User: The target is a rubrerythrin family protein from Bacillaceae, possibly a single domain of it, and the binder is a 71-residue minibinder.

Target sequence: MYNQPNRFLAMLKVAIENEWNANDFYKRLGEDTSNRMFKDYIKHAEDDELEHYKMFQRLHYQLTGQYHRFKPEKVMYQSFEDGVKKAQKDEFEAAEMYREMLFMLPNQMAYQPLFIAMTDEMEHATRFGTILGRLK

Starting design: DRERRLLRFLREQPALAKKLAEIDYETGRRNGVTSPDELEAFLKRILPPYPAFVRRFIERFRPFLERRFRQ

Folding the sequences together gives this model.
């Protein structure tokens, strides 16, 4: 159903902000470990979140004629393990939100960015789960 | 590369892949798609970098899609 553009746009703005803040979060989290595999997994997610941010801003521009302006927030965590737990939780929540958005697309052009982001977030959640398993 | 990641997703996340098949059926139907072959062509147009993923996705869910398009 393509008839709820205000709701979709509100969710898109949240997604843009979350993707930017997650990119910064993952950069710092990756520096907080010396394990090469963990660094590689976190770096992969970091790069994907930046790509999602750009895709969602392009979509926002297509829908409104403007990029979304916002004040970035710094995601805080207490330890590396705490940060990875938060990252996994955030990734599952993002995937759920993007799935919801796929049921309220305003046009066909919105399909690809949401599909890619949702499937990426599920992969990231799996990789963060693997890191948590290795920390035990 | 992302297409390989999508192909792995298809294998490792069967419940979510099935939900995506439901979404893709509904999106196709709203755009005049009436068969799995037409859906494959439609998805290749809106996901142009991922033709192998689209082919495997349709192959995997063809029986489901055939049932849905008959209804």
């Amino acid at each position: 159903m393509y008839n709820q553009p205000n709701r979709f746009l509100a969710m898109l703005k949240v997604a843009i902000e979350n993707e930017w803040n997650a990119n910064d979060f993952y950069k710092r989290l990756g520096e907080d470990t010396s394990n090469r595999m963990f660094k590689d997994y976190i770096k992969h997610a970091e790069d994907d979140e930046l790509e999602h941010y750009k895709m969602f801003q392009r979509l926002h521009y297509q829908l409104t004629g403007q990029y979304h302006r916002f004040k970035p927030e710094k995601v805080m965590y207490q330890s590396f393990e705490d940060g990875v737990k938060k990252a996994q939780k955030d990734e599952f929540e993002a995937a759920e939100m993007y799935r919801e958005m796929l049921f309220m697309l305003p046009n066909q052009m919105a399909y690809q960015p949401l599909f890619i982001a949702m499937t990426d977030e599920m992969e990231h959640a799996t990789r963060f789960g693997t890191i948590l398993g290795r920390l035990k | 590369d992302r297409e390989r990641r999508l192909l792995r997703f298809l294998r490792e996340q069967p419940a979510l892949a099935k939900k995506l098949a439901e979404i893709d059926y509904e999106t196709g139907r709203r755009n005049g798609v009436t068969s799995p072959d037409e859906l494959e062509a439609f998805l290749k147009r809106i996901l142009p970098p991922y033709p192998a993923f689209v082919r495997r996705f349709i192959e995997r869910f063809r029986p489901f899609l055939e049932r849905r398009f008959r209804q």

How does this design sit on the target?

Reply: It has no reliably predicted placement, so no contacts can be assigned. Every structure and outcome here is computed, and none is measured. Each step is compared with the baseline, the best design so far.

User: The first step changes binder isoleucine 23 to methionine, arginine 30 to phenylalanine and phenylalanine 53 to valine, in helices 2 and 4. Is this variant predicted to bind better?

Reply: No, it is predicted to be worse. Its placement is also uncertain, and the three edits cannot be judged separately.

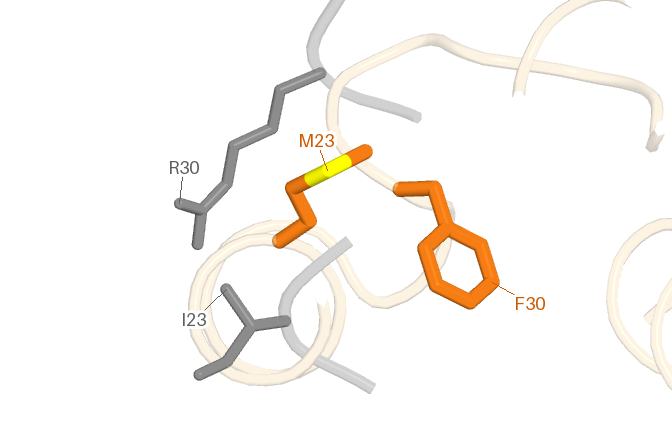
Isoleucine 23 to methionine and arginine 30 to phenylalanine, with the old binder overlaid on the new pose; old side chains are gray, new ones orange and target residues blue, though none is near enough to appear here. Throughout, dashed lines are the polar contacts of just the one model drawn; the text goes by what most predictions agree on, which may be fewer bonds.

User: Does arginine 2 to glutamate, in helix 1, give better affinity than the baseline?

Reply: No, predicted affinity is poorer. Reversing the charge may matter, but there is no dependable pose to show why.

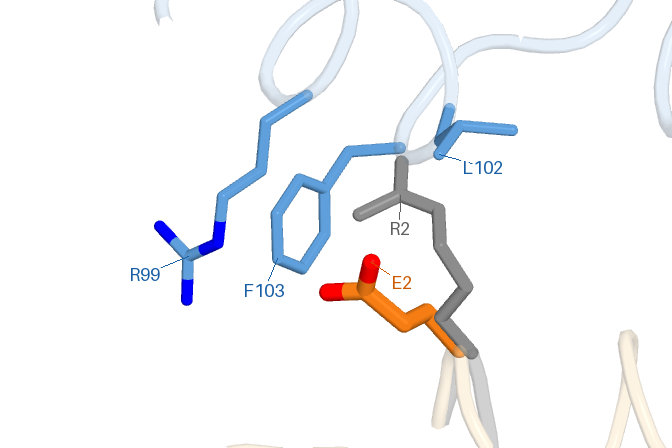
Arginine 2 to glutamate, old binder overlaid on the new pose, with target Arg99, Leu102 and Phe103.

User: How does leucine 43 to tyrosine, in helix 3, compare?

Reply: It falls short of the baseline in the prediction. The side chain is larger and more polar, but its surroundings remain unknown.

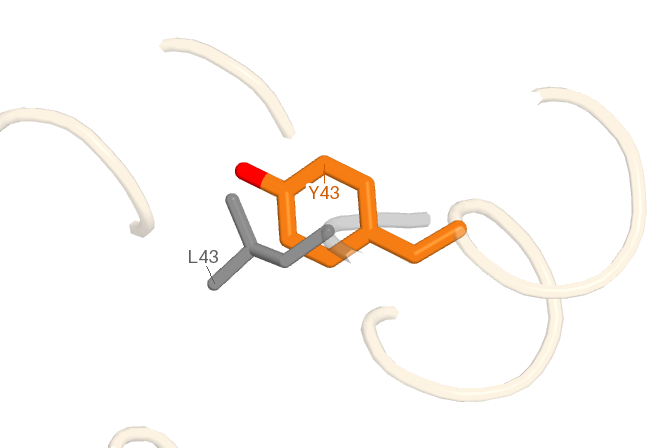
Leucine 43 to tyrosine, old binder overlaid on the new pose, with no target residue close enough to draw.

User: Explain what isoleucine 23 to glutamate does to binding.

Reply: It is predicted to impair binding. A charge replaces a hydrophobic side chain in helix 2, and no trustworthy contacts emerge to explain the loss.

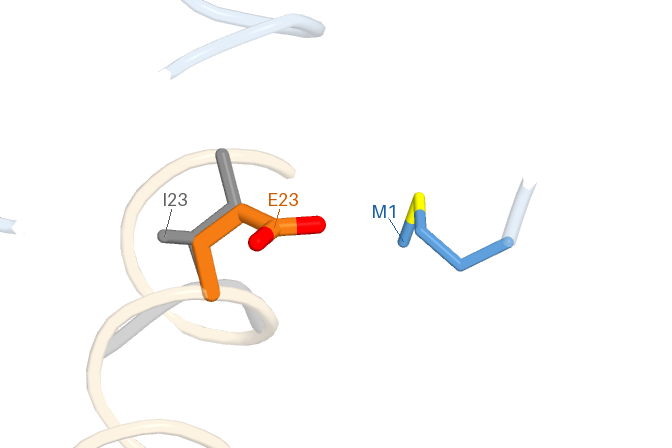
Isoleucine 23 to glutamate, old binder overlaid on the new pose, with target Met1.

User: How should isoleucine 46 to lysine, in helix 3, rank against the baseline?

Reply: Below it in predicted binding. The flexible, positively charged side chain leaves the placement unresolved.

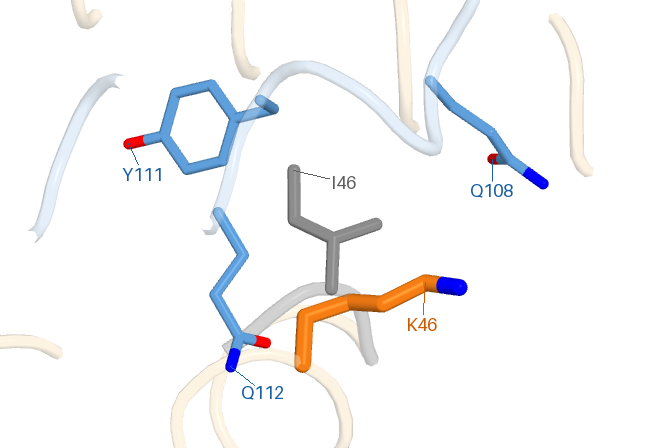
Isoleucine 46 to lysine, with target Gln108, Tyr111 and Gln112.

User: Is isoleucine 46 to phenylalanine predicted to make a better binder?

Reply: No, this too is predicted to be worse, again without a settled pose. Neither lysine's charge nor an aromatic ring helps here in the starting design.

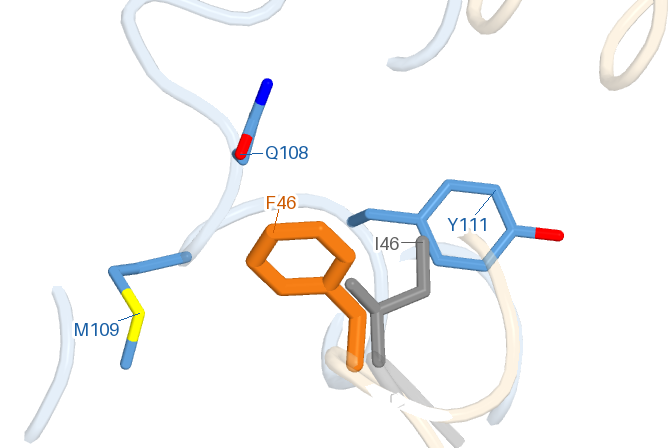
Isoleucine 46 to phenylalanine, with target Gln108, Met109 and Tyr111.

User: Take asparagine 31 to methionine in helix 2, phenylalanine 42 to tyrosine in helix 3, and leucine 47 to tryptophan in the following loop. Do they improve affinity?

Reply: No, computed affinity is poorer. All three add bulk, but the placement is too doubtful to identify a clash.

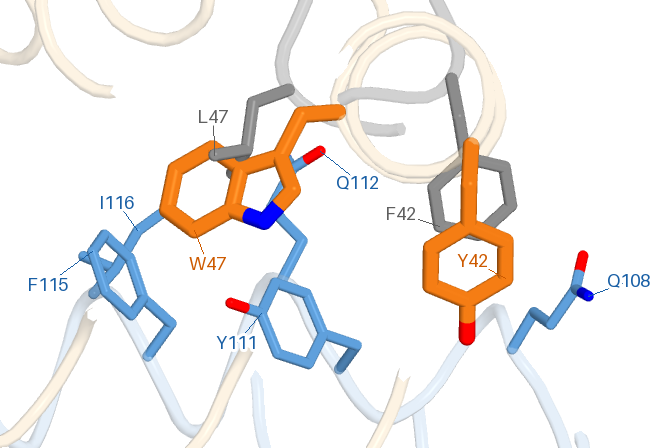
Leucine 47 to tryptophan and phenylalanine 42 to tyrosine, with target Gln108, Tyr111, Gln112, Phe115 and Ile116.

User: I would like to know how phenylalanine 9 to methionine, in helix 1, fares together with leucine 20 to tyrosine, in helix 2.

Reply: The pair falls short in predicted affinity. The binder still has no clear position, and either edit could be responsible.

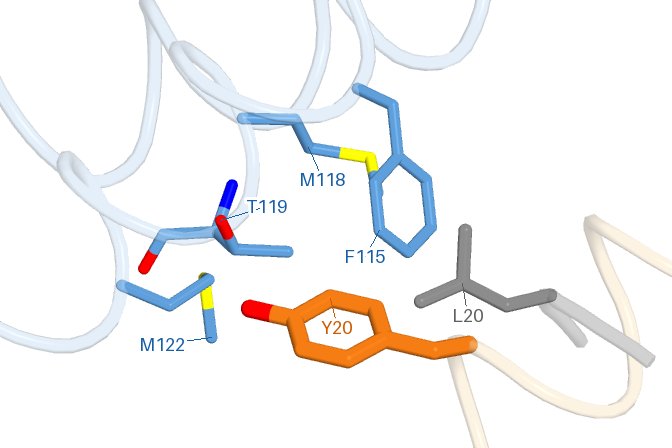
Leucine 20 to tyrosine, with target Phe115, Met118, Thr119 and Met122.

User: What does phenylalanine 42 to tyrosine do on its own?

Reply: It leaves predicted binding about unchanged and the pose undetermined. The added hydroxyl seems tolerated, which suggests that the earlier loss owes more to Met31 or Trp47. The starting design remains the baseline.

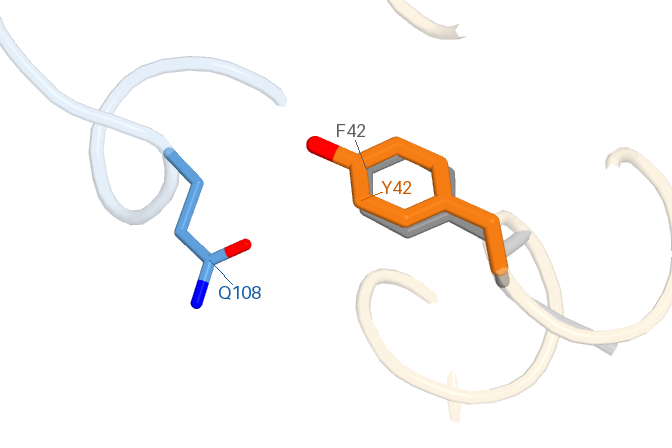
Phenylalanine 42 to tyrosine, with target Gln108.

User: Where does that same edit rank when combined with leucine 16 to arginine, in helix 2?

Reply: Below the baseline in the prediction, with no reliable pose. Since Tyr42 alone makes little difference, the long, charged Arg16 is the likelier cause.

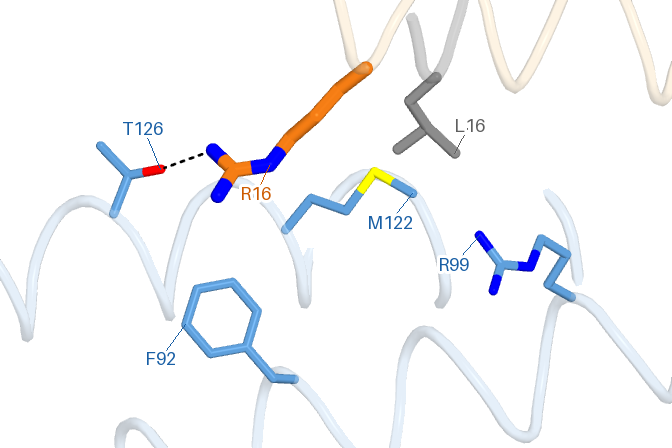
Leucine 16 to arginine, with target Phe92, Arg99, Met122 and Thr126.

User: Is asparagine 31 to phenylalanine predicted to make a better binder?

Reply: Yes, it is predicted better, and it becomes the baseline. The binder now has a credible placement, with Phe31 resting against target Gln108. The ring probably offers a broad packing surface that the small, polar asparagine lacks.

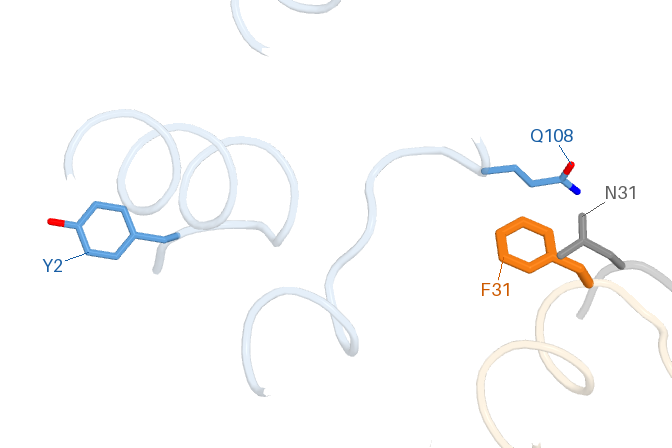
Asparagine 31 to phenylalanine, with target Tyr2 and Gln108.

User: Binder Phe9 just grazes target Thr119 in that pose, while Phe31 lies against Gln108. Do phenylalanine 9 to tyrosine and phenylalanine 31 to leucine improve affinity?

Reply: No, predicted affinity is far poorer, and the placement becomes uncertain again. Losing the ring at 31 is a plausible cause, but the new hydroxyl at 9 could also contribute. Both phenylalanines stay.

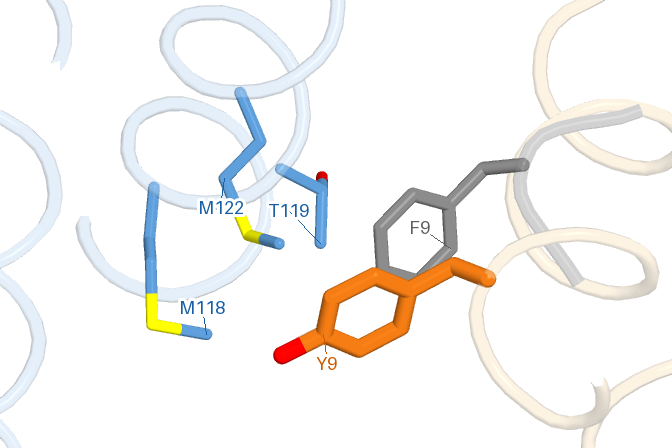
Phenylalanine 9 to tyrosine, with target Met118, Thr119 and Met122.

User: Binder Asp24, in helix 2, hydrogen-bonds to target Tyr111, and Ile46 sits against the same tyrosine. How does a variant with aspartate 24 to glutamine and isoleucine 46 to arginine compare?

Reply: It outperforms the baseline by a large predicted margin, and both edits carry forward. Gln24 keeps the hydrogen bond and also packs against target Phe115, while Arg46 lies along both Gln108 and Tyr111.

Helix 2 changes partners too. Binder Leu20 meets target Thr119, Ile23 trades Phe103 for Met118, and Arg30 settles against Phe103, giving up a hydrogen bond to the Leu105 backbone. Phe31 leaves Gln108.

Longer, neutral glutamine may suit this aromatic patch better than aspartate, and arginine's flat end can lie against rings and amides. Neither edit is tested alone, though, and the earlier loss with Lys46 cautions against crediting positive charge.

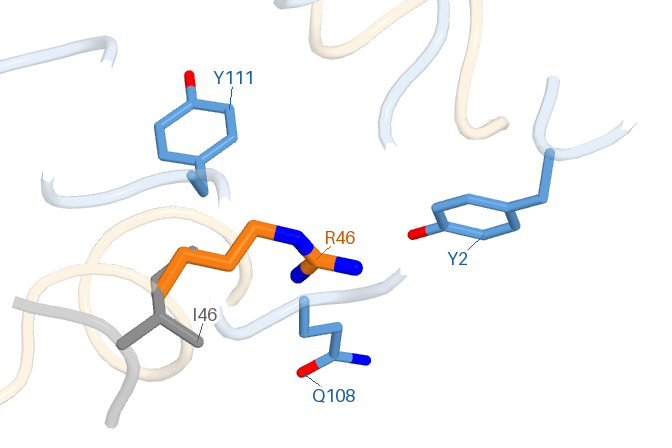
Isoleucine 46 to arginine, with target Tyr2, Gln108 and Tyr111.

User: In the binder, Thr27 of helix 2 now contacts target Tyr111, Arg30 contacts Phe103, and Arg45 of helix 3 only brushes Gln108. Explain what threonine 27 to valine, arginine 30 to tyrosine and arginine 45 to glutamate do together.

Reply: They enhance predicted binding and join the baseline. Val27 nestles among target Leu102, Phe103 and Tyr111. Tyr30 rests on Phe103 and hydrogen-bonds to its backbone, while Glu45 packs against Gln108 and hydrogen-bonds to it. Binder Arg5 also gains packing with target Glu123.

Valine replaces threonine's hydroxyl with a methyl, which likely suits those hydrophobic neighbours, while tyrosine and glutamate supply polar groups where partners are available. The credit belongs to the set.

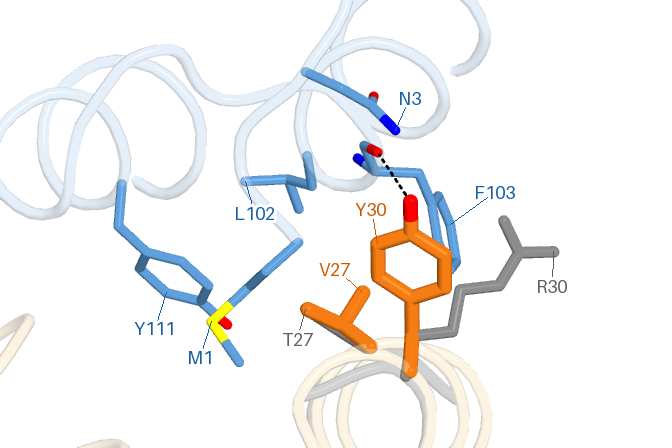
Threonine 27 to valine and arginine 30 to tyrosine, with target Met1, Asn3, Leu102, Phe103 and Tyr111.

User: Binder Arg2 forms salt bridges with target Asp48 and Asp120 and leans on Ile116. How should arginine 2 to leucine rank?

Reply: Level with the baseline in predicted binding, so Arg2 stays. Leu2 makes only a glancing contact with target Glu51, and binder Arg5 loses its salt bridge and packing with Glu123. Meanwhile, binder Leu6 shifts from Thr119 to Ile116, and Leu16 and Lys19 pack against Met122.

The new packing may offset the lost salt bridges. The acidic patch could also explain the earlier loss with Glu2, although that design's pose is unknown.

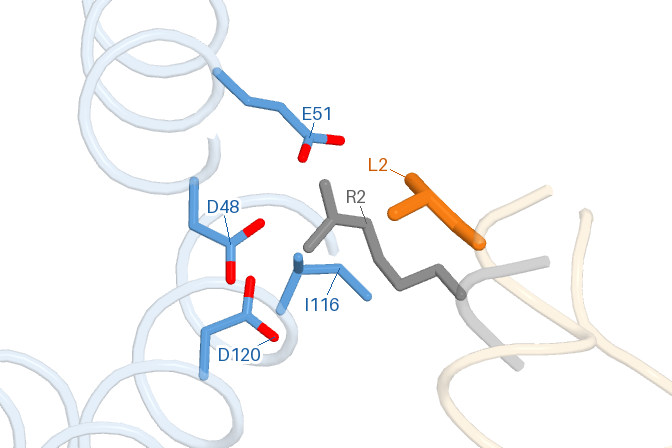
Arginine 2 to leucine, with target Asp48, Glu51, Ile116 and Asp120.

User: In the baseline, binder Leu16 makes only light contact with target Thr126. Is leucine 16 to valine predicted to bind better?

Reply: Yes, it is predicted better and is kept. Val16 packs against target Met122. A compact hydrophobic side chain may let helix 2 seat more comfortably, which also fits the poorer result with Arg16.

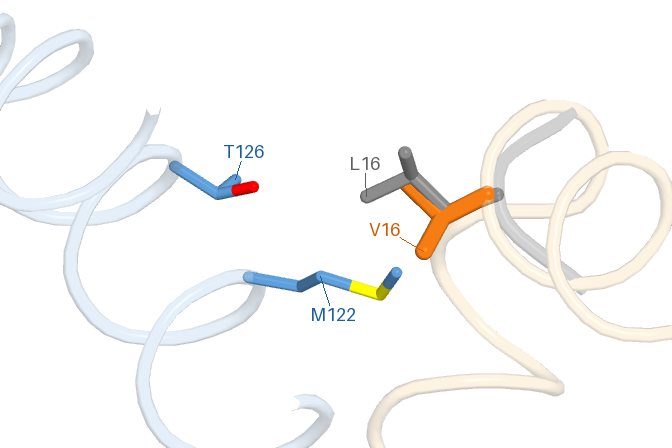
Leucine 16 to valine, with target Met122 and Thr126.

User: Which design is best overall?

Reply: The one carrying Val16, Gln24, Val27, Tyr30, Phe31, Glu45 and Arg46. It is predicted to bind far better than the start, with a confidently modelled interface.

Final design: DRERRLLRFLREQPAVAKKLAEIQYEVGRYFGVTSPDELEAFLKERLPPYPAFVRRFIERFRPFLERRFRQ

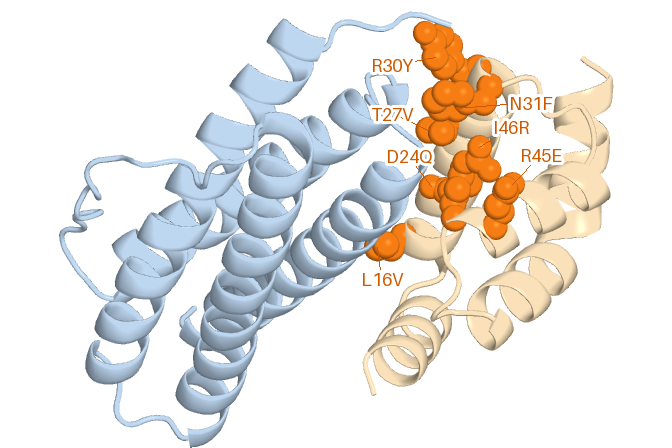
The whole final complex, with the target pale blue, the binder pale orange and side chains that differ from the start as orange spheres.

User: What does this target want from a binder?

Reply: The predictions favor hydrophobic coverage of its helical face. Binder Leu6, Leu20, Leu47, Tyr50 and Phe53 surround target Phe115, while Phe9 and compact Val16 cover Met122, and Ile23 meets Met118. Val27 fits against Leu102 and Phe103, with rings at 30 and 31 on Phe103 and Leu105.

Around target Tyr111 and Gln108, they favor side chains that both pack and hydrogen-bond, namely binder Gln24, Glu45 and Arg46, with Phe42 and Leu43 also against Tyr111. Binder Arg2 and Arg5 complement the acidic patch of target Asp48, Asp120 and Glu123, though leucine at 2 does about as well.

The predictions disfavor glutamate at binder positions 2 or 23, tyrosine at 43, lysine or phenylalanine at 46, and probably arginine at 16, all tested in a design with no dependable pose. They also argue for keeping Phe9 and Phe31, since replacing them together brings a large predicted loss.